# Redesigning a nanobody against 7,8-dihydroneopterin aldolase

The target is 7,8-dihydroneopterin aldolase from an Acidobacteriota bacterium: MDKIFLEGIRLGIKVGTTKEERSKPQPCRLDLTLVANLDQAGRTGELEGTVDYARVFKSVEKICLDETFTLLEEVAYQVCCQILENFEVKQVKLRIRKLQPFSDQLDSVGIEIKRKRRNVKK

The starting nanobody, numbered sequentially along its chain: DVQLVESGGGLVQPGGSLRLSCAYSGSFYRLFLMDWYRQAPGKERELVAGIQEGVFGDADSTNYADSVKGRFTISRDSAKNTVYLQMNSLKPEDTAVYYCNAVDMSDDKAYNYWGQGTQVTVSS

Structure prediction before any mutation:
């Protein structure tokens, strides 16, 4: 199935299990894969026939910057839910990594989740 | 590698103002998080202000420690490769060495860079 990639999204997110981590943005990388039908946009050149990735990015940015989180799972859950709710996307895969610039033993910690839209007739 | 050079520190009376500058240069992918920290004698280093680069025409995002909100302003001039900290209504408790910090990300690894620091002294 056709896919749209948003890769290397760099956001400072207030996320962590400690109060110190939640008090300032932590360096995160997000990578999105969106499953959508791109046939209409490919034939017509009309934006209505595809998923507007600039709007997707702004939605992700707003979710991540407007809130403070304890777990990466919370960030990922909210991002995926909002994408499926607000865009014509059949499936979203999100990988989010919190980078560890102060650790010489661990480069990052992260999760990857997939969420599917249920098959619902319009 | 990234080099950060702070300037603009000095001695100022309470209620005065200073503007700190952090010039950055070197080989980097993108410095998307830039922060000012400070460390007073005998205290732990603390975050003062941070700026996160906006994308797709969005404005930069800023955050401040509660102790400096309304008095300090962080800003960025990308054409000059410089981040500023405007410090107004300075208090003796703002006395510290101020450090610039930048985060660069390449693929799945982040790098943290520090300047040498600039001394700010608020005393009558």
């Amino acid at each position: 199935m056709d896919k749209i990639f948003l890769e290397g999204i760099r956001l400072g997110i207030k996320v962590g299990t400690t109060k110190e981590e939640r008090s300032k943005p932590q360096p995160c990388r997000l990578d999105l894969t969106l499953v959508a039908n791109l046939d209409q946009a490919g034939r017509t050149g009309e934006l209505e026939g595809t998923v507007d990735y600039a709007r997707v990015f702004k939605s992700v940015e707003k979710i991540c910057l407007d809130e403070t989180f304890t777990l990466l799972e919370e960030v990922a859950y909210q991002v995926c839910c909002q994408i499926l709710e607000n865009f014509e996307v059949k499936q979203v895969k999100l990988r989010i990594r919190k980078l560890q610039p102060f650790s010489d033993q661990l480069d990052s910690v992260g999760i990857e989740i997939k969420r599917k839209r249920r098959n619902v007739k319009k | 590698d990234v080099q950060l050079v702070e300037s603009g520190g000095g001695l100022v009376q309470p209620g005065g103002s200073l503007r700190l500058s952090c010039a950055y240069s070197g080989s980097f992918y993108r410095l998307f998080l830039m922060d000012w920290y400070r460390q007073a004698p005998g205290k732990e280093r603390e975050l003062v202000a941070g700026i996160q680069e906006g994308v797709f025409g969005d404005a930069d995002s800023t955050n401040y420690a509660d102790s400096v909100k309304g008095r300090f302003t962080i800003s960025r001039d990308s054409a000059k490769n410089t981040v500023y900290l405007q410090m107004n209504s300075l208090k003796p408790e703002d006395t510290a060495v101020y450090y610039c910090n930048a985060v660069d990300m390449s693929d799945d690894k982040a790098y943290n860079y520090w300047g040498q620091g600039t001394q700010v002294t608020v005393s009558s």

Every structure and binding effect described here is computed rather than measured.

1. What does tyrosine in place of the nanobody's Lys109 do? This CDR3 lysine rests against the target's Asp107. Result: The swap is predicted to be neutral, and the starting design remains the incumbent. The ring only grazes the target's Leu99, Gln100 and Asp107, which probably adds little.

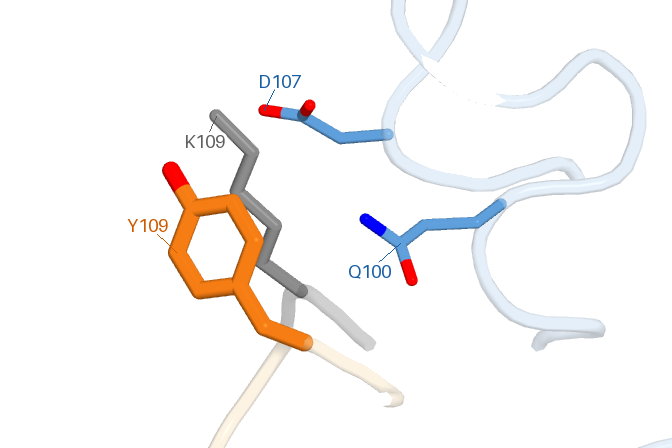
Tyrosine in place of Lys109 near the target's Gln100 and Asp107, with the old side chain gray, the new one orange and target residues blue. The close-ups each come from a single predicted structure, whose polar contacts are dashed; the text counts only contacts that most of the models share.

2. How about tyrosine in place of Phe32, with glutamate in place of Lys109? Phe32, in CDR1, lies against the target's Arg10, Leu11 and Pro27, while Lys109 meets its Asp107. Result: This mutant is predicted to bind worse. It has no reliable modelled position on the target, so contacts cannot show which swap is responsible.

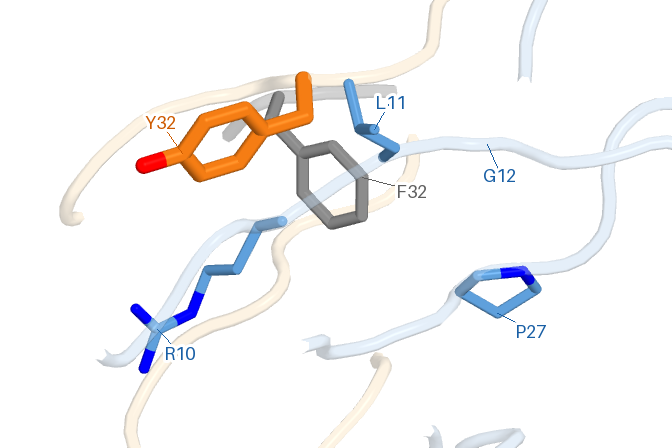
Tyrosine in place of Phe32, with the target's Arg10, Leu11, Gly12 and Pro27.

3. What happens with leucine in place of Tyr29 and glutamate in place of Asp107? The nanobody's Tyr29, in CDR1, brushes the target's Arg10, and its Asp107, in CDR3, makes a backbone hydrogen bond with the target's Arg29. Result: Predicted affinity falls. The docking is again uncertain, leaving the cause unknown.

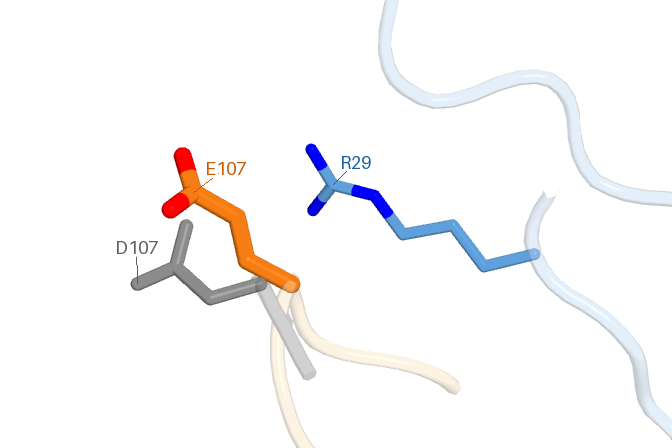
Glutamate in place of the nanobody's Asp107, with the target's Arg29.

4. Does tyrosine in place of Asp108 matter? This CDR3 aspartate forms a salt bridge with the target's Arg97. Result: The swap is computed to be neutral. The tyrosine leans on the target's Arg29 and Arg97, so either packing replaces the charge pair or the position contributes little.

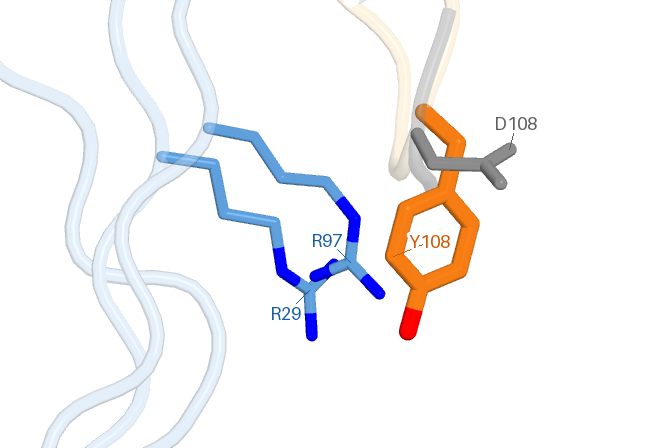
Tyrosine in place of Asp108, with the target's Arg29 and Arg97.

5. What about isoleucine in place of Gln52? This CDR2 glutamine hydrogen-bonds to the backbone of the target's Gly12. Result: Predicted affinity holds roughly steady. Isoleucine cannot make that bond and meets the target's Pro25 instead. The nanobody's Leu33 loses contacts while CDR3 gains some, and these changes may cancel.

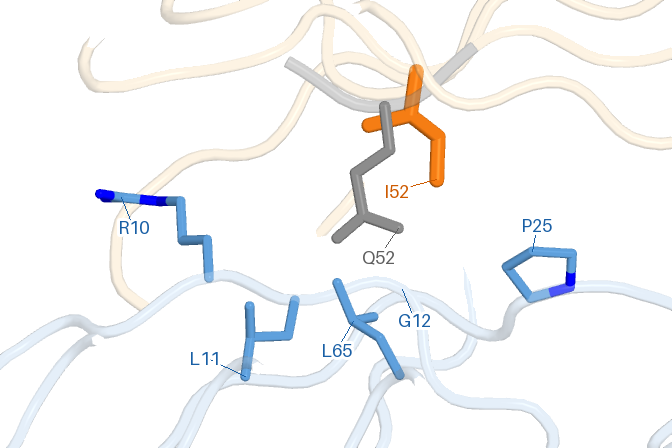
Isoleucine in place of Gln52, with the target's Arg10, Leu11, Gly12, Pro25 and Leu65.

6. How does a mutant fare with tyrosine in place of Leu33 and aspartate in place of Asn112? Leu33, in CDR1, touches the target's Gly12 and Pro27, and Asn112, in CDR3, touches its Pro101 and Phe102. Result: The pair is predicted to be neutral. The new residues only skim the target's Pro25 and Pro101, respectively, but a salt bridge from the nanobody's Lys109 to the target's Asp107 may help compensate.

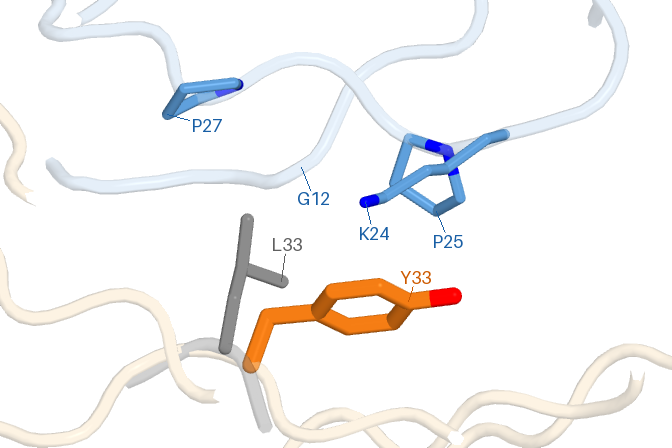
Tyrosine in place of Leu33, with the target's Gly12, Lys24, Pro25 and Pro27.

7. What follows from glycine in place of Asp108? The aspartate's partner is the target's Arg97. Result: The mutant is predicted to bind about as well as the incumbent, still the starting design. The salt bridge disappears, and glycine hardly reaches the target. Since tyrosine is also tolerated here, that bridge looks dispensable.

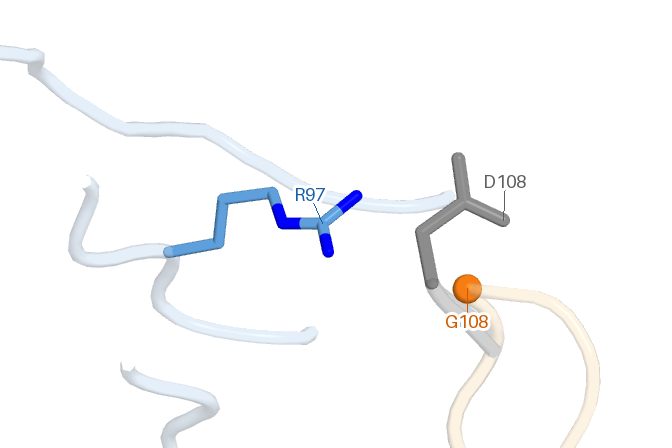
Glycine in place of Asp108, with the target's Arg97.

8. What about leucine in place of Phe32, with glutamate in place of Asp107? The phenylalanine contacts the target's Arg10, Leu11 and Pro27, and the nanobody's Asp107 has its backbone hydrogen bond with the target's Arg29. Result: Predicted affinity rises, and the new incumbent carries both swaps. Each residue keeps its predecessor's contacts, while the nanobody's Leu33 shifts to the target's Pro25 and its Met105 gains Pro27. The loops may sit better, though this mutant cannot divide the credit.

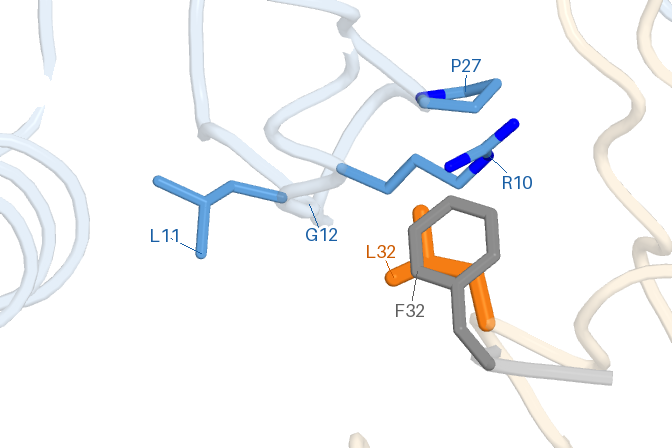
Leucine in place of Phe32, with the target's Arg10, Leu11, Gly12 and Pro27.

9. What does phenylalanine in place of Leu32 do, with the nanobody's Glu107 retained? The leucine nestles against the target's Arg10, Leu11 and Pro27. Result: The reversal is computed to be unfavorable. The ring misses Pro27, and the nanobody's Arg30 and Gln52 lose packing as well. This isolates a preference for leucine, perhaps because a smaller, more flexible side chain fits this strand surface better.

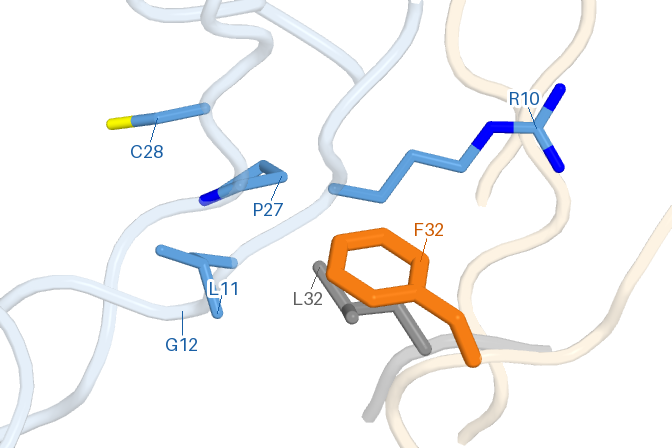
Phenylalanine in place of Leu32, with the target's Arg10, Leu11, Gly12, Pro27 and Cys28.

10. How do tryptophan in place of Leu33 and asparagine in place of Lys109 fare? The leucine touches the target's Pro25, and the lysine touches its Asp107. Result: Together they are predicted to be deleterious. Tryptophan spreads over the target's Gly12, Pro25, Gln26 and Pro27, while asparagine just brushes Leu99. The nanobody's Val103 loses Pro27, so crowding is possible, but either swap could be at fault.

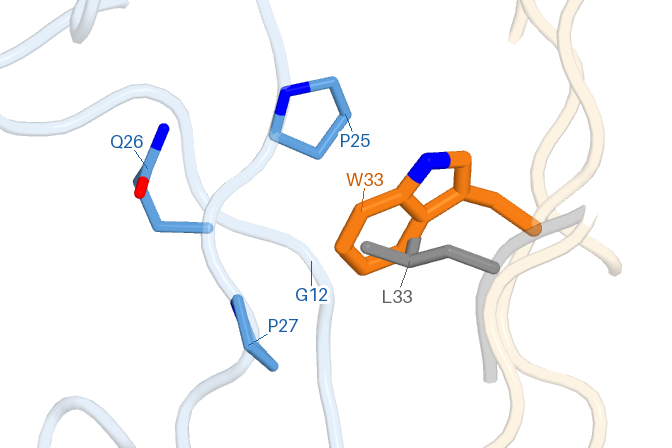
Tryptophan in place of Leu33, with the target's Gly12, Pro25, Gln26 and Pro27.

11. What comes of tryptophan in place of Arg30? This CDR1 arginine lies against the target's Arg10, bringing two positive charges together. Result: Predicted affinity is essentially unchanged, and the incumbent stays. Tryptophan keeps the contact without the charge, which suggests that any repulsion costs little.

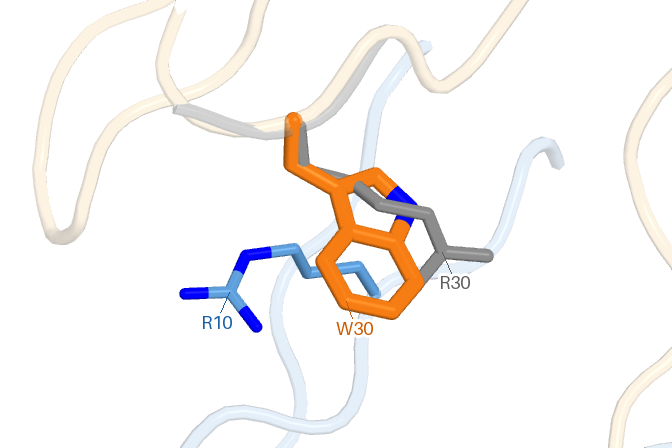
Tryptophan in place of Arg30, with the target's Arg10.

12. What about tyrosine in place of Phe56 and alanine in place of Val103? Phe56, in CDR2, meets the target's helical Phe57 and makes a backbone hydrogen bond with its Lys58. Val103, in CDR3, touches the target's Pro27 and Pro101. Result: The mutant is predicted to bind worse. Tyrosine keeps Phe57 but loses the hydrogen bond, and alanine makes no lasting contact. Either loss could matter.

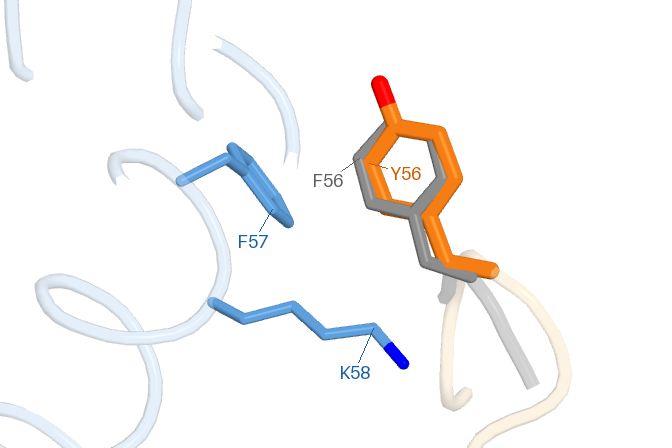
Tyrosine in place of Phe56, with the target's Phe57 and Lys58.

13. What does arginine in place of Gly54 do? This CDR2 glycine has no consistent contact with the target. Result: Predicted affinity rises sharply, and this mutant becomes the incumbent. Arginine lies along the target's Glu61 and Leu65 and forms a salt bridge with Asp66. The nanobody's Gln52 and Ser61 also reach Leu65, and its Val55 gains a backbone hydrogen bond with the target's Glu61, although CDR3 sheds some contacts. A long side chain with a positive tip likely suits this helix, where a hydrophobic residue sits among acidic ones.

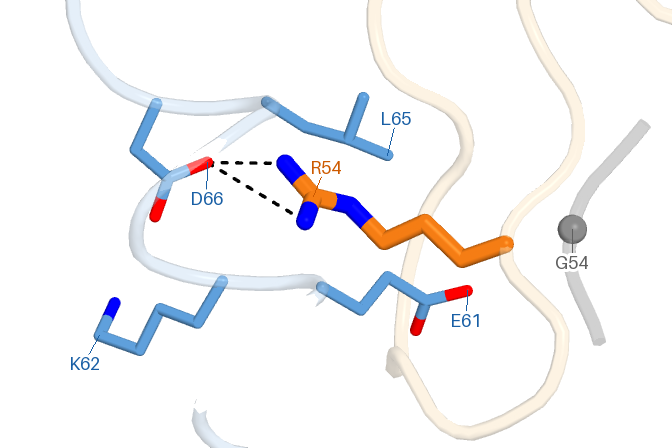
Arginine in place of Gly54, with the target's Glu61, Lys62, Leu65 and Asp66.

14. How about tyrosine in place of Arg54, with threonine in place of Asn112? The arginine engages the target's Glu61, Leu65 and Asp66, while the asparagine now has no stable partner. Result: The pair is computed to be unfavorable. Tyrosine keeps the packing but offers Asp66 a hydrogen bond rather than a salt bridge, and threonine makes no regular contact. The missing charge is the likelier cause, though it is not isolated.

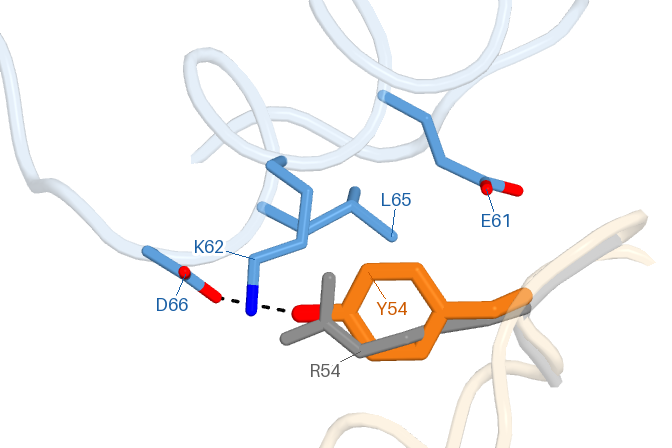
Tyrosine in place of Arg54, with the target's Glu61, Lys62, Leu65 and Asp66.

15. What happens with leucine in place of Arg54 and serine in place of Gly57? The arginine spans the target's Glu61, Leu65 and Asp66, whereas the CDR2 glycine has no persistent contact. Result: Predicted affinity falls. Leucine retains Glu61 and Leu65 but loses Asp66, and serine only grazes Glu61. The nanobody's Gln52 and Ser61 also let go of Leu65. Packing alone seems insufficient at position 54, although the serine may share the blame.

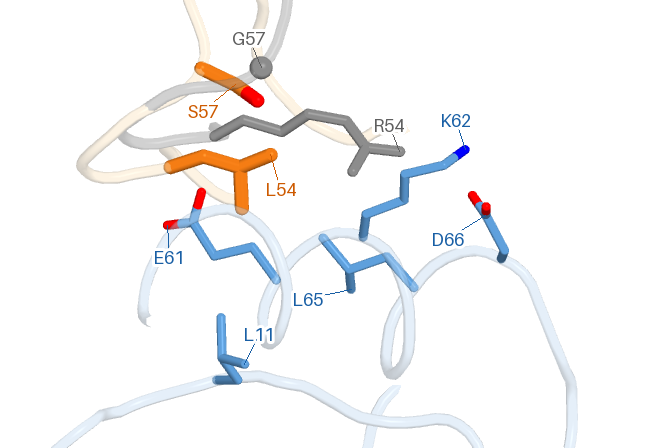
Leucine in place of Arg54 and serine in place of Gly57, with the target's Leu11, Glu61, Lys62, Leu65 and Asp66.

16. With Arg54 present, what does phenylalanine in place of Leu32 do? The leucine still touches the target's Arg10, Leu11 and Pro27. Result: The swap is again predicted to be deleterious. This time the ring keeps all those partners, so its own contacts do not explain the outcome. The nanobody's Met105 loses the target's Arg29, hinting that the extra bulk may disturb neighbors.

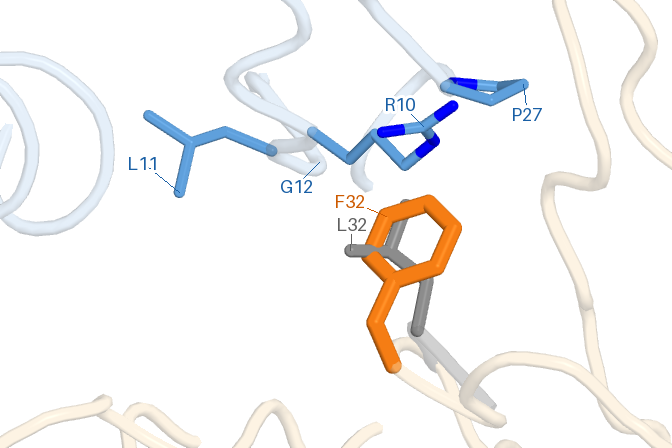
Phenylalanine in place of Leu32, with the target's Arg10, Leu11, Gly12 and Pro27.

17. Does valine in place of Lys109 change anything? The lysine now only skims the target's Leu99. Result: The swap is predicted to be neutral, and the incumbent stands. Valine makes glancing contact with the target's Leu99 and Gln100, consistent with a position at the edge of the interface.

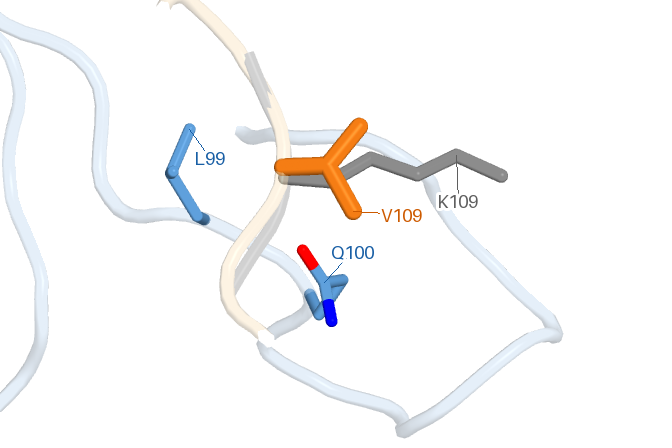
Valine in place of Lys109, with the target's Leu99 and Gln100.

The best design is mutant 13, with leucine in place of Phe32, arginine in place of Gly54 and glutamate in place of Asp107. Its interface is modelled with confidence, and it is predicted to bind far better than the starting nanobody.

Its sequence: DVQLVESGGGLVQPGGSLRLSCAYSGSFYRLLLMDWYRQAPGKERELVAGIQERVFGDADSTNYADSVKGRFTISRDSAKNTVYLQMNSLKPEDTAVYYCNAVDMSEDKAYNYWGQGTQVTVSS

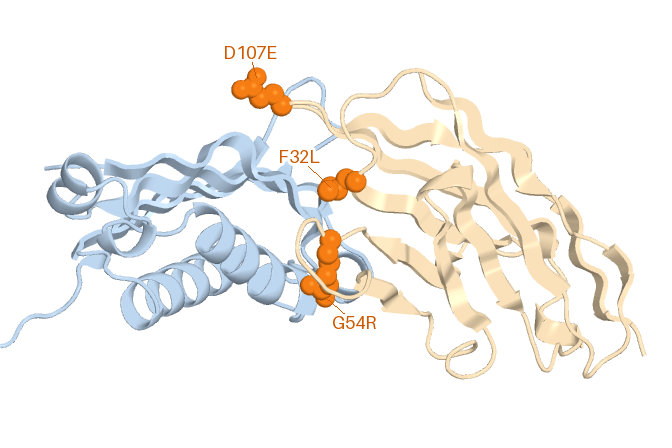
The final complex, with the target pale blue, the nanobody pale orange and side chains that differ from the start as orange spheres.

What does this target want from a binder? The predictions most clearly favor a long, positively charged side chain at nanobody position 54, lying along the target's Glu61 and Leu65 and pairing with Asp66. At position 32 they favor leucine over phenylalanine against the target's Arg10, Leu11 and Pro27.

Other modelled contacts fill out the interface. The nanobody's hydrophobic Val55 and Phe56 cover the target's Phe57, its Met105 stretches across the target's Arg10, Pro27, Cys28, Arg29 and Leu99, and its framework Tyr37 and Leu47 hold the target's Lys24. The nanobody's Glu107 ends up in a salt bridge with the target's Arg29, though its own benefit is never isolated.

Single swaps at nanobody positions 30, 52, 108 and 109 leave predicted affinity about level. The predictions argue against an aromatic ring at 32 and, on the weaker evidence of paired swaps, against an uncharged residue at 54, tryptophan at 33, or tyrosine at 56 combined with alanine at 103.